# Fitting a minibinder to arsenate reductase

The surface this binder covers on arsenate reductase, an enzyme from Gammaproteobacteria, consists of a helical face and the loops beside it. It is rich in arginine and lysine, with a few glutamates and small nonpolar patches among them. The binder, 65 residues long, meets it with two helices. All structures and binding effects here are computed predictions, not experimental findings.

Target sequence: MSVEIYHNPRCSKSRATLALLEENGVTPDIRLYLENPPTEAQLADVISQLGITPRELLRKGEAEYKENNLNDDSLSDQQIIALMVQFPRLIERPIVITNGKARIGRPPEAVLEIL

Starting binder: ESAKERRRRMRRIIARNMEILEDGFEEMESIPPSKRSKQQRIDYKEDKARYKSLRKIYKILKALQ

Backbone model:
Amino acid sequence: MSVEIYHNPRCSKSRATLALLEENGVTPDIRLYLENPPTEAQLADVISQLGITPRELLRKGEAEYKENNLNDDSLSDQQIIALMVQFPRLIERPIVITNGKARIGRPPEAVLEIL
Amino acid sequence: ESAKERRRRMRRIIARNMEILEDGFEEMESIPPSKRSKQQRIDYKEDKARYKSLRKIYKILKALQ
């Protein structure tokens, strides 16, 4: 089973999600997405696997949200994805991806649904 | 996994999550309030609420042991 986590070591829920995966015998591939962001195509696939809109993945309290006018409802999904790749602090975390499915670890235990 | 084993495993998982949150609180509380970002304030508030919920669940599970 191949499992990937979009991980931020400074985030308590990201750390708790990683600990939970390990407790369940899973050693995921760790993507430190702030240093190594996904491509736009990769992020689009992840959002599809999450079953949400790109806007639903945004961290609205980040400075980049206001600075890039992300409250503008006319922005297309493609434009929002591009901004998240350019400013990866905008990406909600953690994201666990396995077998064509994805879950946001908020709460951390939600990721158990796809293992 | 028996019900007793499941409750014990859940207590262990919850205790670990609470420890992780406590570490995060220590980190955040070392930052002067004036230097905390809007998103850090949102995350901190969410983490405090989760901690309160986990503590309540832990007490219930401990009482059922």

Each round mutates the parent sequence, meaning the best binder so far, and is compared with it.

## Helix 1 and the target's helical face

Round 1. Binder I13 rests against target L20 and E23. What does the mutation I13Y do to the ranking?

Result: The variant ranks far higher and becomes the parent sequence. Y13 still lies against target L20 and adds a hydrogen bond to E109. Salt bridges from binder R12 to target E23 and from binder D43 to target R106 disappear. Tyrosine's ability to cover a nonpolar patch while reaching a carboxylate probably outweighs those losses.

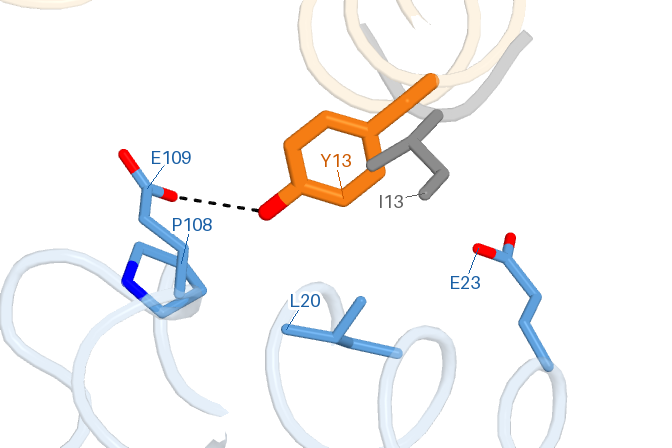
I13Y near target L20, E23, P108 and E109, with the old side chain in gray, the new one in orange and target residues in blue. In every panel, a dashed line is a polar contact in that particular model; only those that persist from model to model count as bonds in the text.

Round 2. Binder N17 only grazes target A16 and P108. How does N17Q, which lengthens the side chain by one carbon, compare?

Result: It ranks lower and is set aside. Q17 meets target A16 and hydrogen-bonds to its backbone. Elsewhere, binder Y13 gains contact with target E23, and binder D43 and E46 pair with target R106 and K13, respectively, while binder Q39 loses a hydrogen bond to the backbone of target E62. These mostly added contacts do not explain the drop.

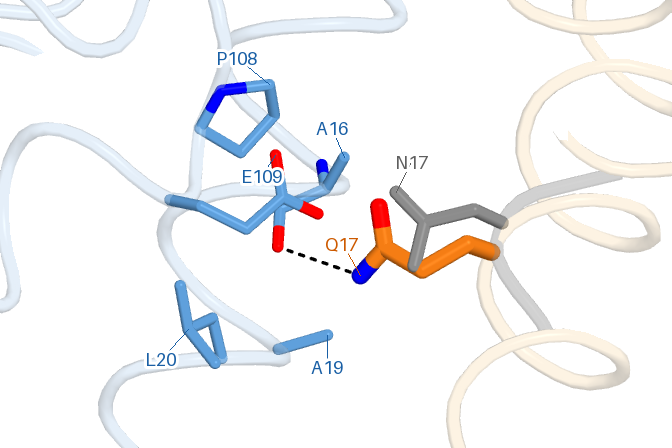
N17Q with target A16, A19, L20, P108 and E109.

Round 3. Binder R16 makes only glancing contact with target E23. What follows from R16T?

Result: Threonine ranks far lower, so R16 stays. T16 is just as marginal a neighbor of target E23, and the contacts offer no explanation. Threonine's branched side chain may destabilize the helix, or arginine's charge may matter at a distance.

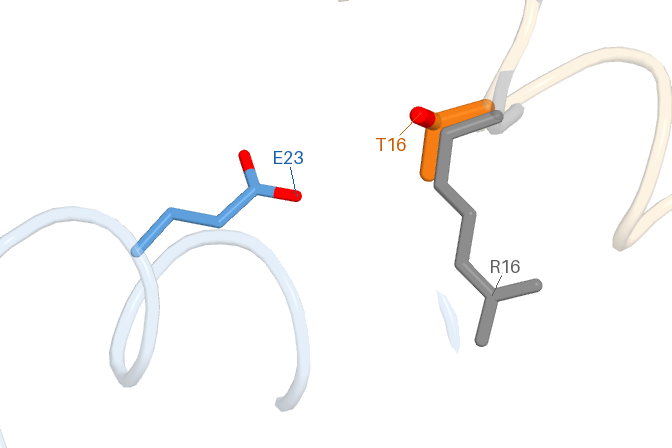
R16T beside target E23.

## Helix 2 and the target's loops

Round 4. Binder I42 brushes target G61. Where does the polar replacement I42Q rank?

Result: Lower than the parent sequence, which keeps I42. Q42 has the same faint contact with target G61, so the cause may lie in the binder's own packing.

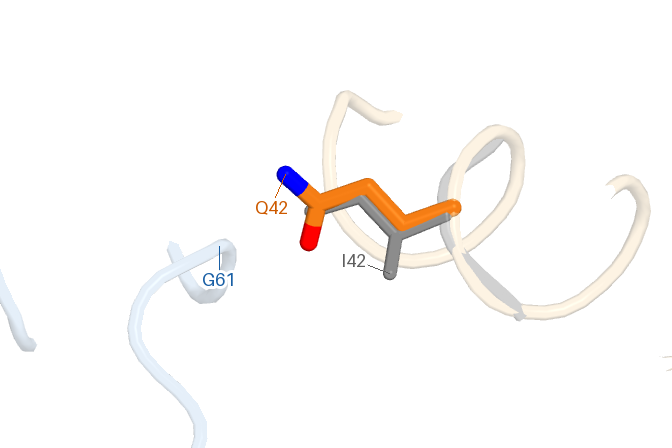
I42Q beside target G61.

Round 5. Binder N17 lightly touches target A16 and P108, while binder R50 lies against target P108 and forms a salt bridge with E109. How do N17Q and R50Y fare together?

Result: The pair ranks higher, and both mutations enter the parent sequence. Q17 again contacts target A16 and hydrogen-bonds to its backbone. Y50 spreads across target K13, P107, P108 and E109, with a hydrogen bond to E109. Binder I20 loses a backbone hydrogen bond to target R15, and binder E27 loses a salt bridge to target R10.

Since N17Q alone ranks lower on the same parent sequence, R50Y appears to supply the gain, although it is not tested without Q17. An aromatic ring suits proline surfaces, and removing a positive charge near target K13 may also help.

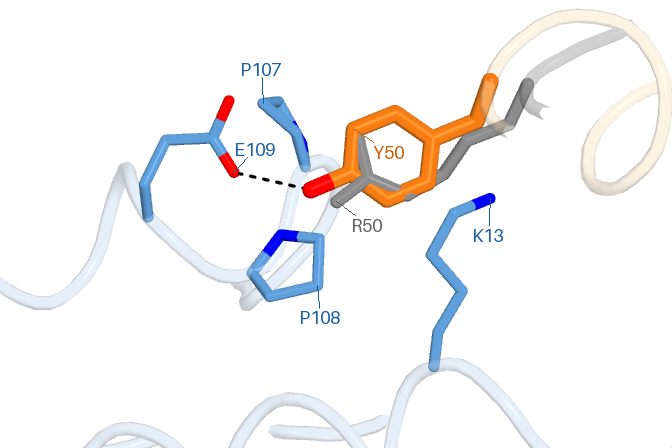
R50Y with target K13, P107, P108 and E109.

Round 6. Binder K38 sits against target G61. Does reversing its charge with K38E matter?

Result: The ranking is about the same, and K38 remains. E38 keeps the contact with target G61 and adds a salt bridge to K66. If that pair is exposed, it may gain little over each charge's interactions with water.

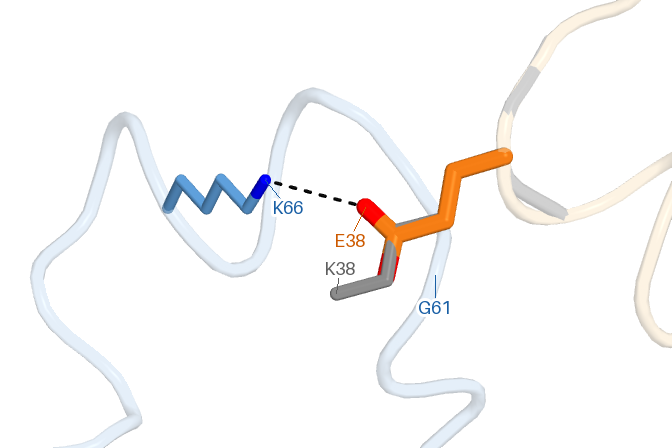
K38E with target G61 and K66.

## Contacts along both helices

Round 7. Binder Y13 now leans on target L20 and E23. What happens when Y13I restores the starting residue?

Result: The reversion ranks higher and is carried forward. I13 touches target E23, and binder R12 regains its salt bridge to that residue, while binder I20 loses contact with target S12. By this round Y13 no longer hydrogen-bonds to target E109, whereas binder Y50 does. The ring at position 13 has plausibly become redundant, and isoleucine may leave R12 more room.

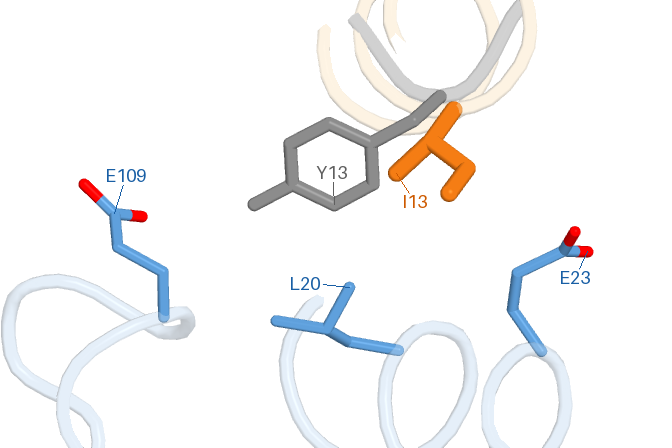
Y13I with target L20, E23 and E109.

Round 8. With I13 restored, binder K38 still contacts target G61. How does K38E rank in this setting?

Result: It comes out roughly level with the parent sequence and is not kept. E38 once more touches target G61 and pairs with K66, which again suggests that this salt bridge is worth little.

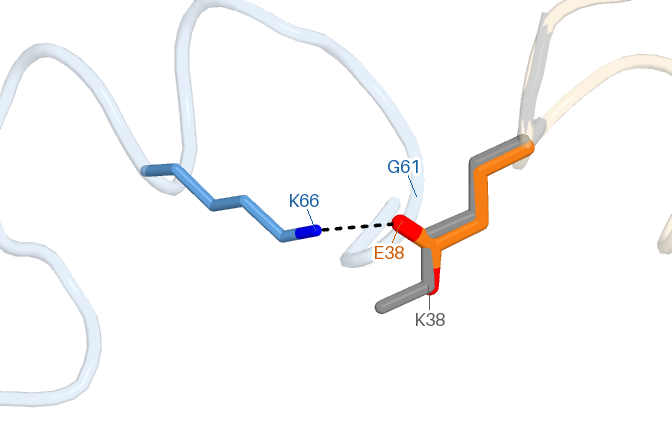
K38E alongside target G61 and K66.

Round 9. Binder I20 covers target R15 and A16. Binder Q39 nestles against target R59, G61 and E62, hydrogen-bonding to the G61 backbone through both its side chain and its own backbone. What is the effect of I20M with Q39Y?

Result: The double mutant ranks far lower and is dropped. It has no reliable predicted placement on the target, so its contacts cannot be read. Tyrosine might crowd the loop, or flexible methionine might fit the helical face poorly, but neither mutation can be singled out.

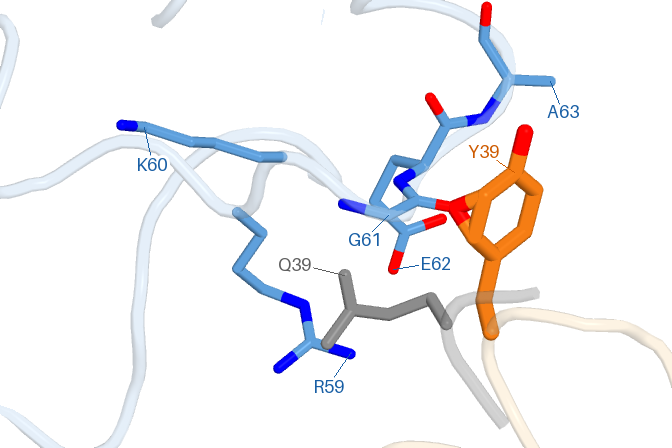
Q39Y with target R59, K60, G61, E62 and A63.

Round 10. Binder R9 scarcely reaches target E23. What comes of R9K?

Result: The rank hardly moves, and R9 stays. K9 has no persistent contact with the target. The position seems peripheral, though this swap preserves the charge and so does not test its role.

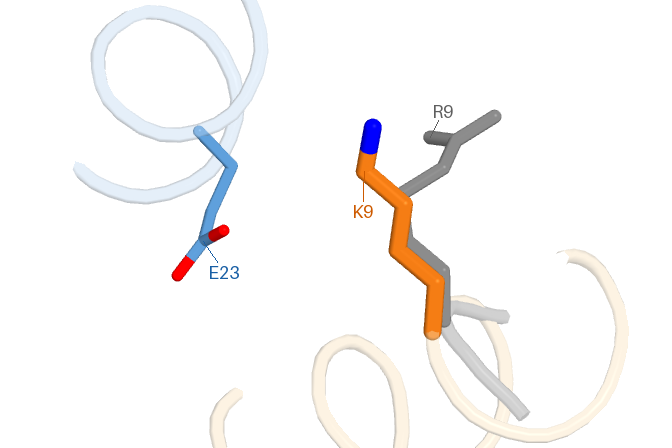
R9K near target E23.

## The loop around target G61

Round 11. Binder Q39 lies along target R59, G61 and E62 and hydrogen-bonds to the G61 backbone. How does shortening it with Q39S turn out?

Result: Serine ranks about even with glutamine, leaving the parent sequence unchanged. S39 keeps the backbone-to-backbone hydrogen bond with target G61, touches G61 and E62, and hydrogen-bonds to E62. Binder D43 also regains its salt bridge to target R106. The preserved backbone bond may be why a smaller side chain suffices.

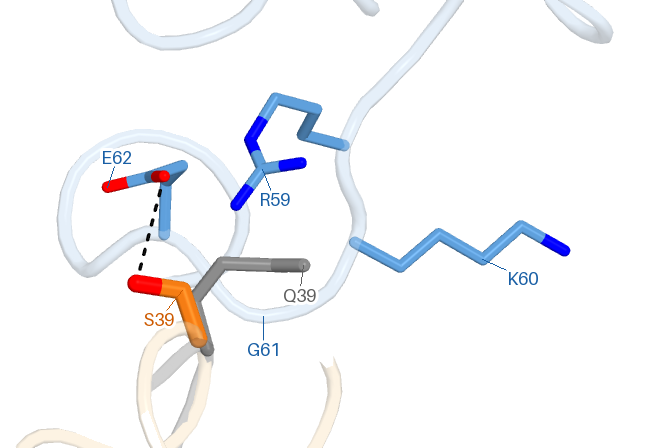
Q39S with target R59, K60, G61 and E62.

Round 12. Starting from the same binder Q39 and its contacts with target R59, G61 and E62, where does Q39N land?

Result: This variant ranks lower, so Q39 is retained. N39 touches target R59 and G61 and hydrogen-bonds to E62, and binder D43 again pairs with target R106. However, the backbone-to-backbone bond with target G61 is gone. Glutamine and serine both preserve it, making its loss the likely cause.

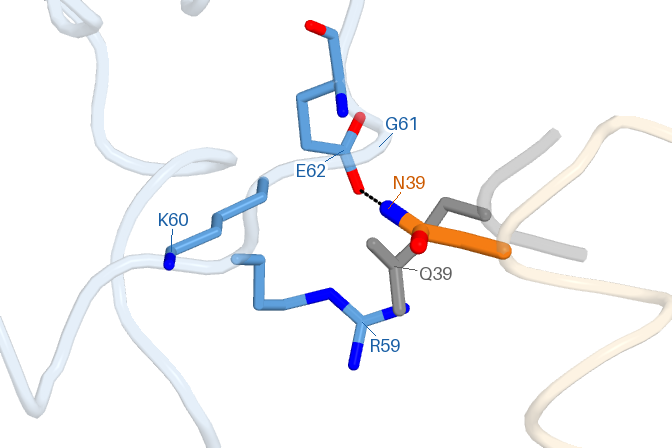
Q39N with target R59, K60, G61 and E62.

## The patch at target A16 and the flanking loops

Round 13. Binder I20 rests on target R15 and A16, and binder G24 just skims target S12 and R15. What do I20F and G24Y do together?

Result: They rank far lower, and neither is adopted. F20 contacts target R15, A16 and A19, while Y24 meets target S12. Binder R16 also gains contact with target A19, binder D43 a salt bridge to target R106, and binder D47 a hydrogen bond to target S12. The added contacts do not account for the fall. One or both rings may be too bulky where the helices approach closely.

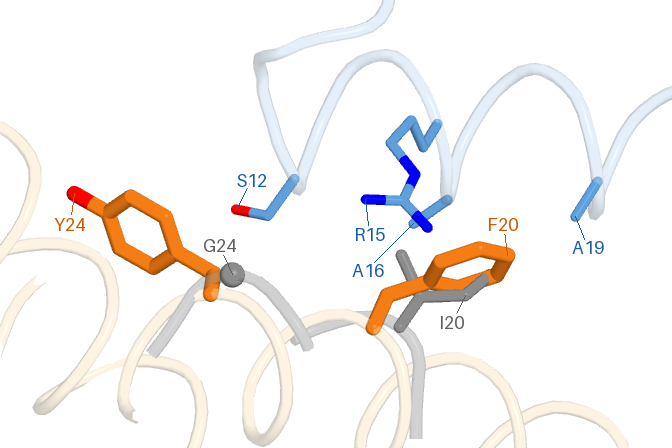
I20F and G24Y with target S12, R15, A16 and A19.

Round 14. Binder K38 adjoins target G61. What if K38A trims it to a methyl group?

Result: There is no real change in rank, and the parent sequence stands. A38 still touches target G61. Lysine, glutamate and alanine all fare alike, suggesting that this contact needs neither length nor charge.

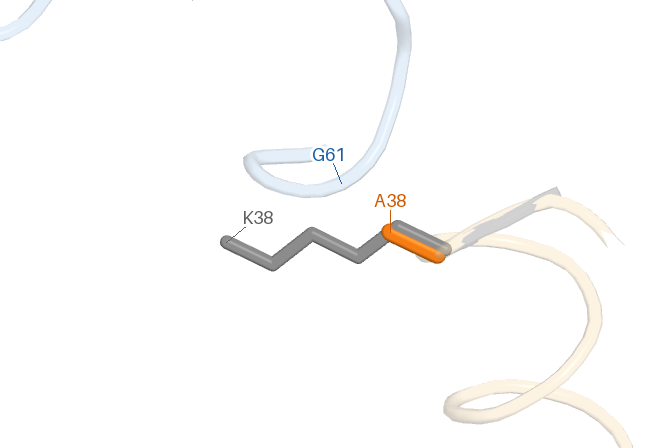
K38A beside target G61.

Round 15. Binder I20 presents a nonpolar side chain to target R15 and A16. How does the acidic replacement I20D compare?

Result: Aspartate ranks far lower, and I20 stays. D20 forms a salt bridge with target R15 but leaves A16. Binder D43 and D47 gain bonds to target R106 and S12, respectively, while binder R12 loses its salt bridge to target E23 and binder Q17 its hydrogen bond to target A16. The new pairings probably cannot repay the lost packing and the cost of partly burying a charge.

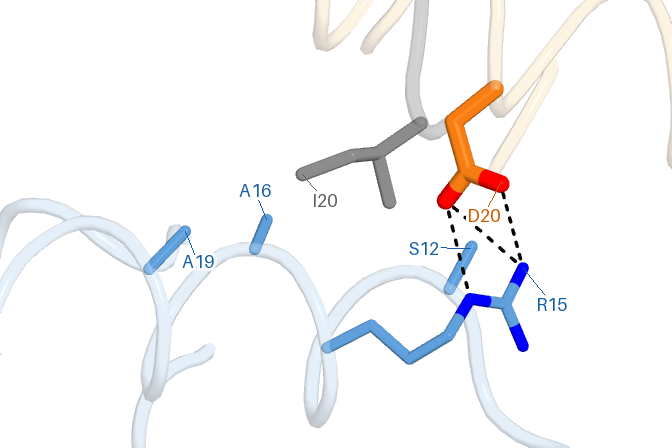
I20D with target S12, R15, A16 and A19.

Round 16. Binder G24 has slight contact with target S12 and R15, and binder E46 forms a salt bridge with target R106. Where does G24N combined with E46Y rank?

Result: Far lower, so the parent sequence is kept. The variant's position on the target is too uncertain to assign contacts. Crowding at position 24 and loss of the acid at 46 are both plausible causes, and this round cannot separate them.

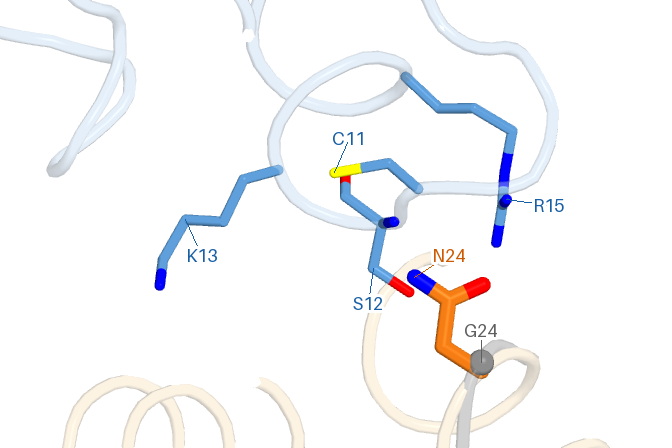
G24N, with the variant laid onto the parent sequence's pose, near target C11, S12, K13 and R15.

## The whole interface

The best design is the parent sequence established in round 7. It differs from the start by N17Q and R50Y, ranks far higher than the start, and has a confidently predicted interface.

Final binder: ESAKERRRRMRRIIARQMEILEDGFEEMESIPPSKRSKQQRIDYKEDKAYYKSLRKIYKILKALQ

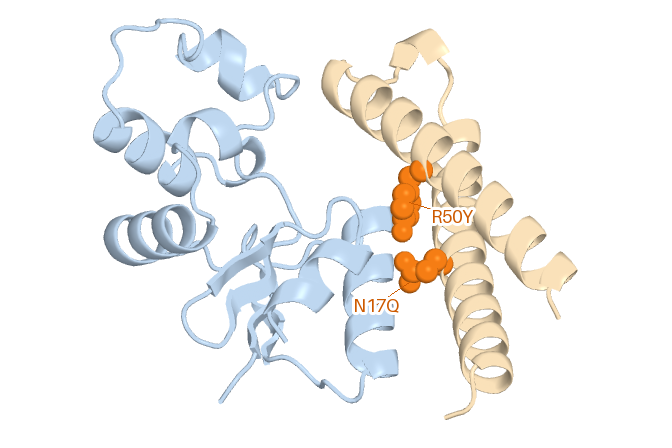
The final complex, with the target in pale blue, the binder in pale orange and side chains that differ from the start as orange spheres.

On binder helix 1, the predictions favor a compact nonpolar residue, I20, against target R15 and A16. Binder Q17 reaches the backbone of target A16, although it shows no benefit alone. Binder R12 and I13 meet target E23, with isoleucine preferred to tyrosine at 13 once Y50 is present.

On binder helix 2, they favor tyrosine at 50, covering target P107 and P108 and hydrogen-bonding to E109. The binder's acids complement the basic surface: D43 pairs with target R59 and R93, E46 with target R106, and D47 with target K13, though none is tested alone. Position 39 appears to need a residue that preserves the backbone bond to target G61, as glutamine and serine do, while position 38 is tolerant.

The predictions disfavor aspartate at binder position 20, asparagine at 39, threonine at 16 and glutamine at 42, even though the last two positions hardly meet the target. Larger residues at 20, 24 and 39, and tyrosine at 46, also look risky, but that evidence comes only from paired mutations.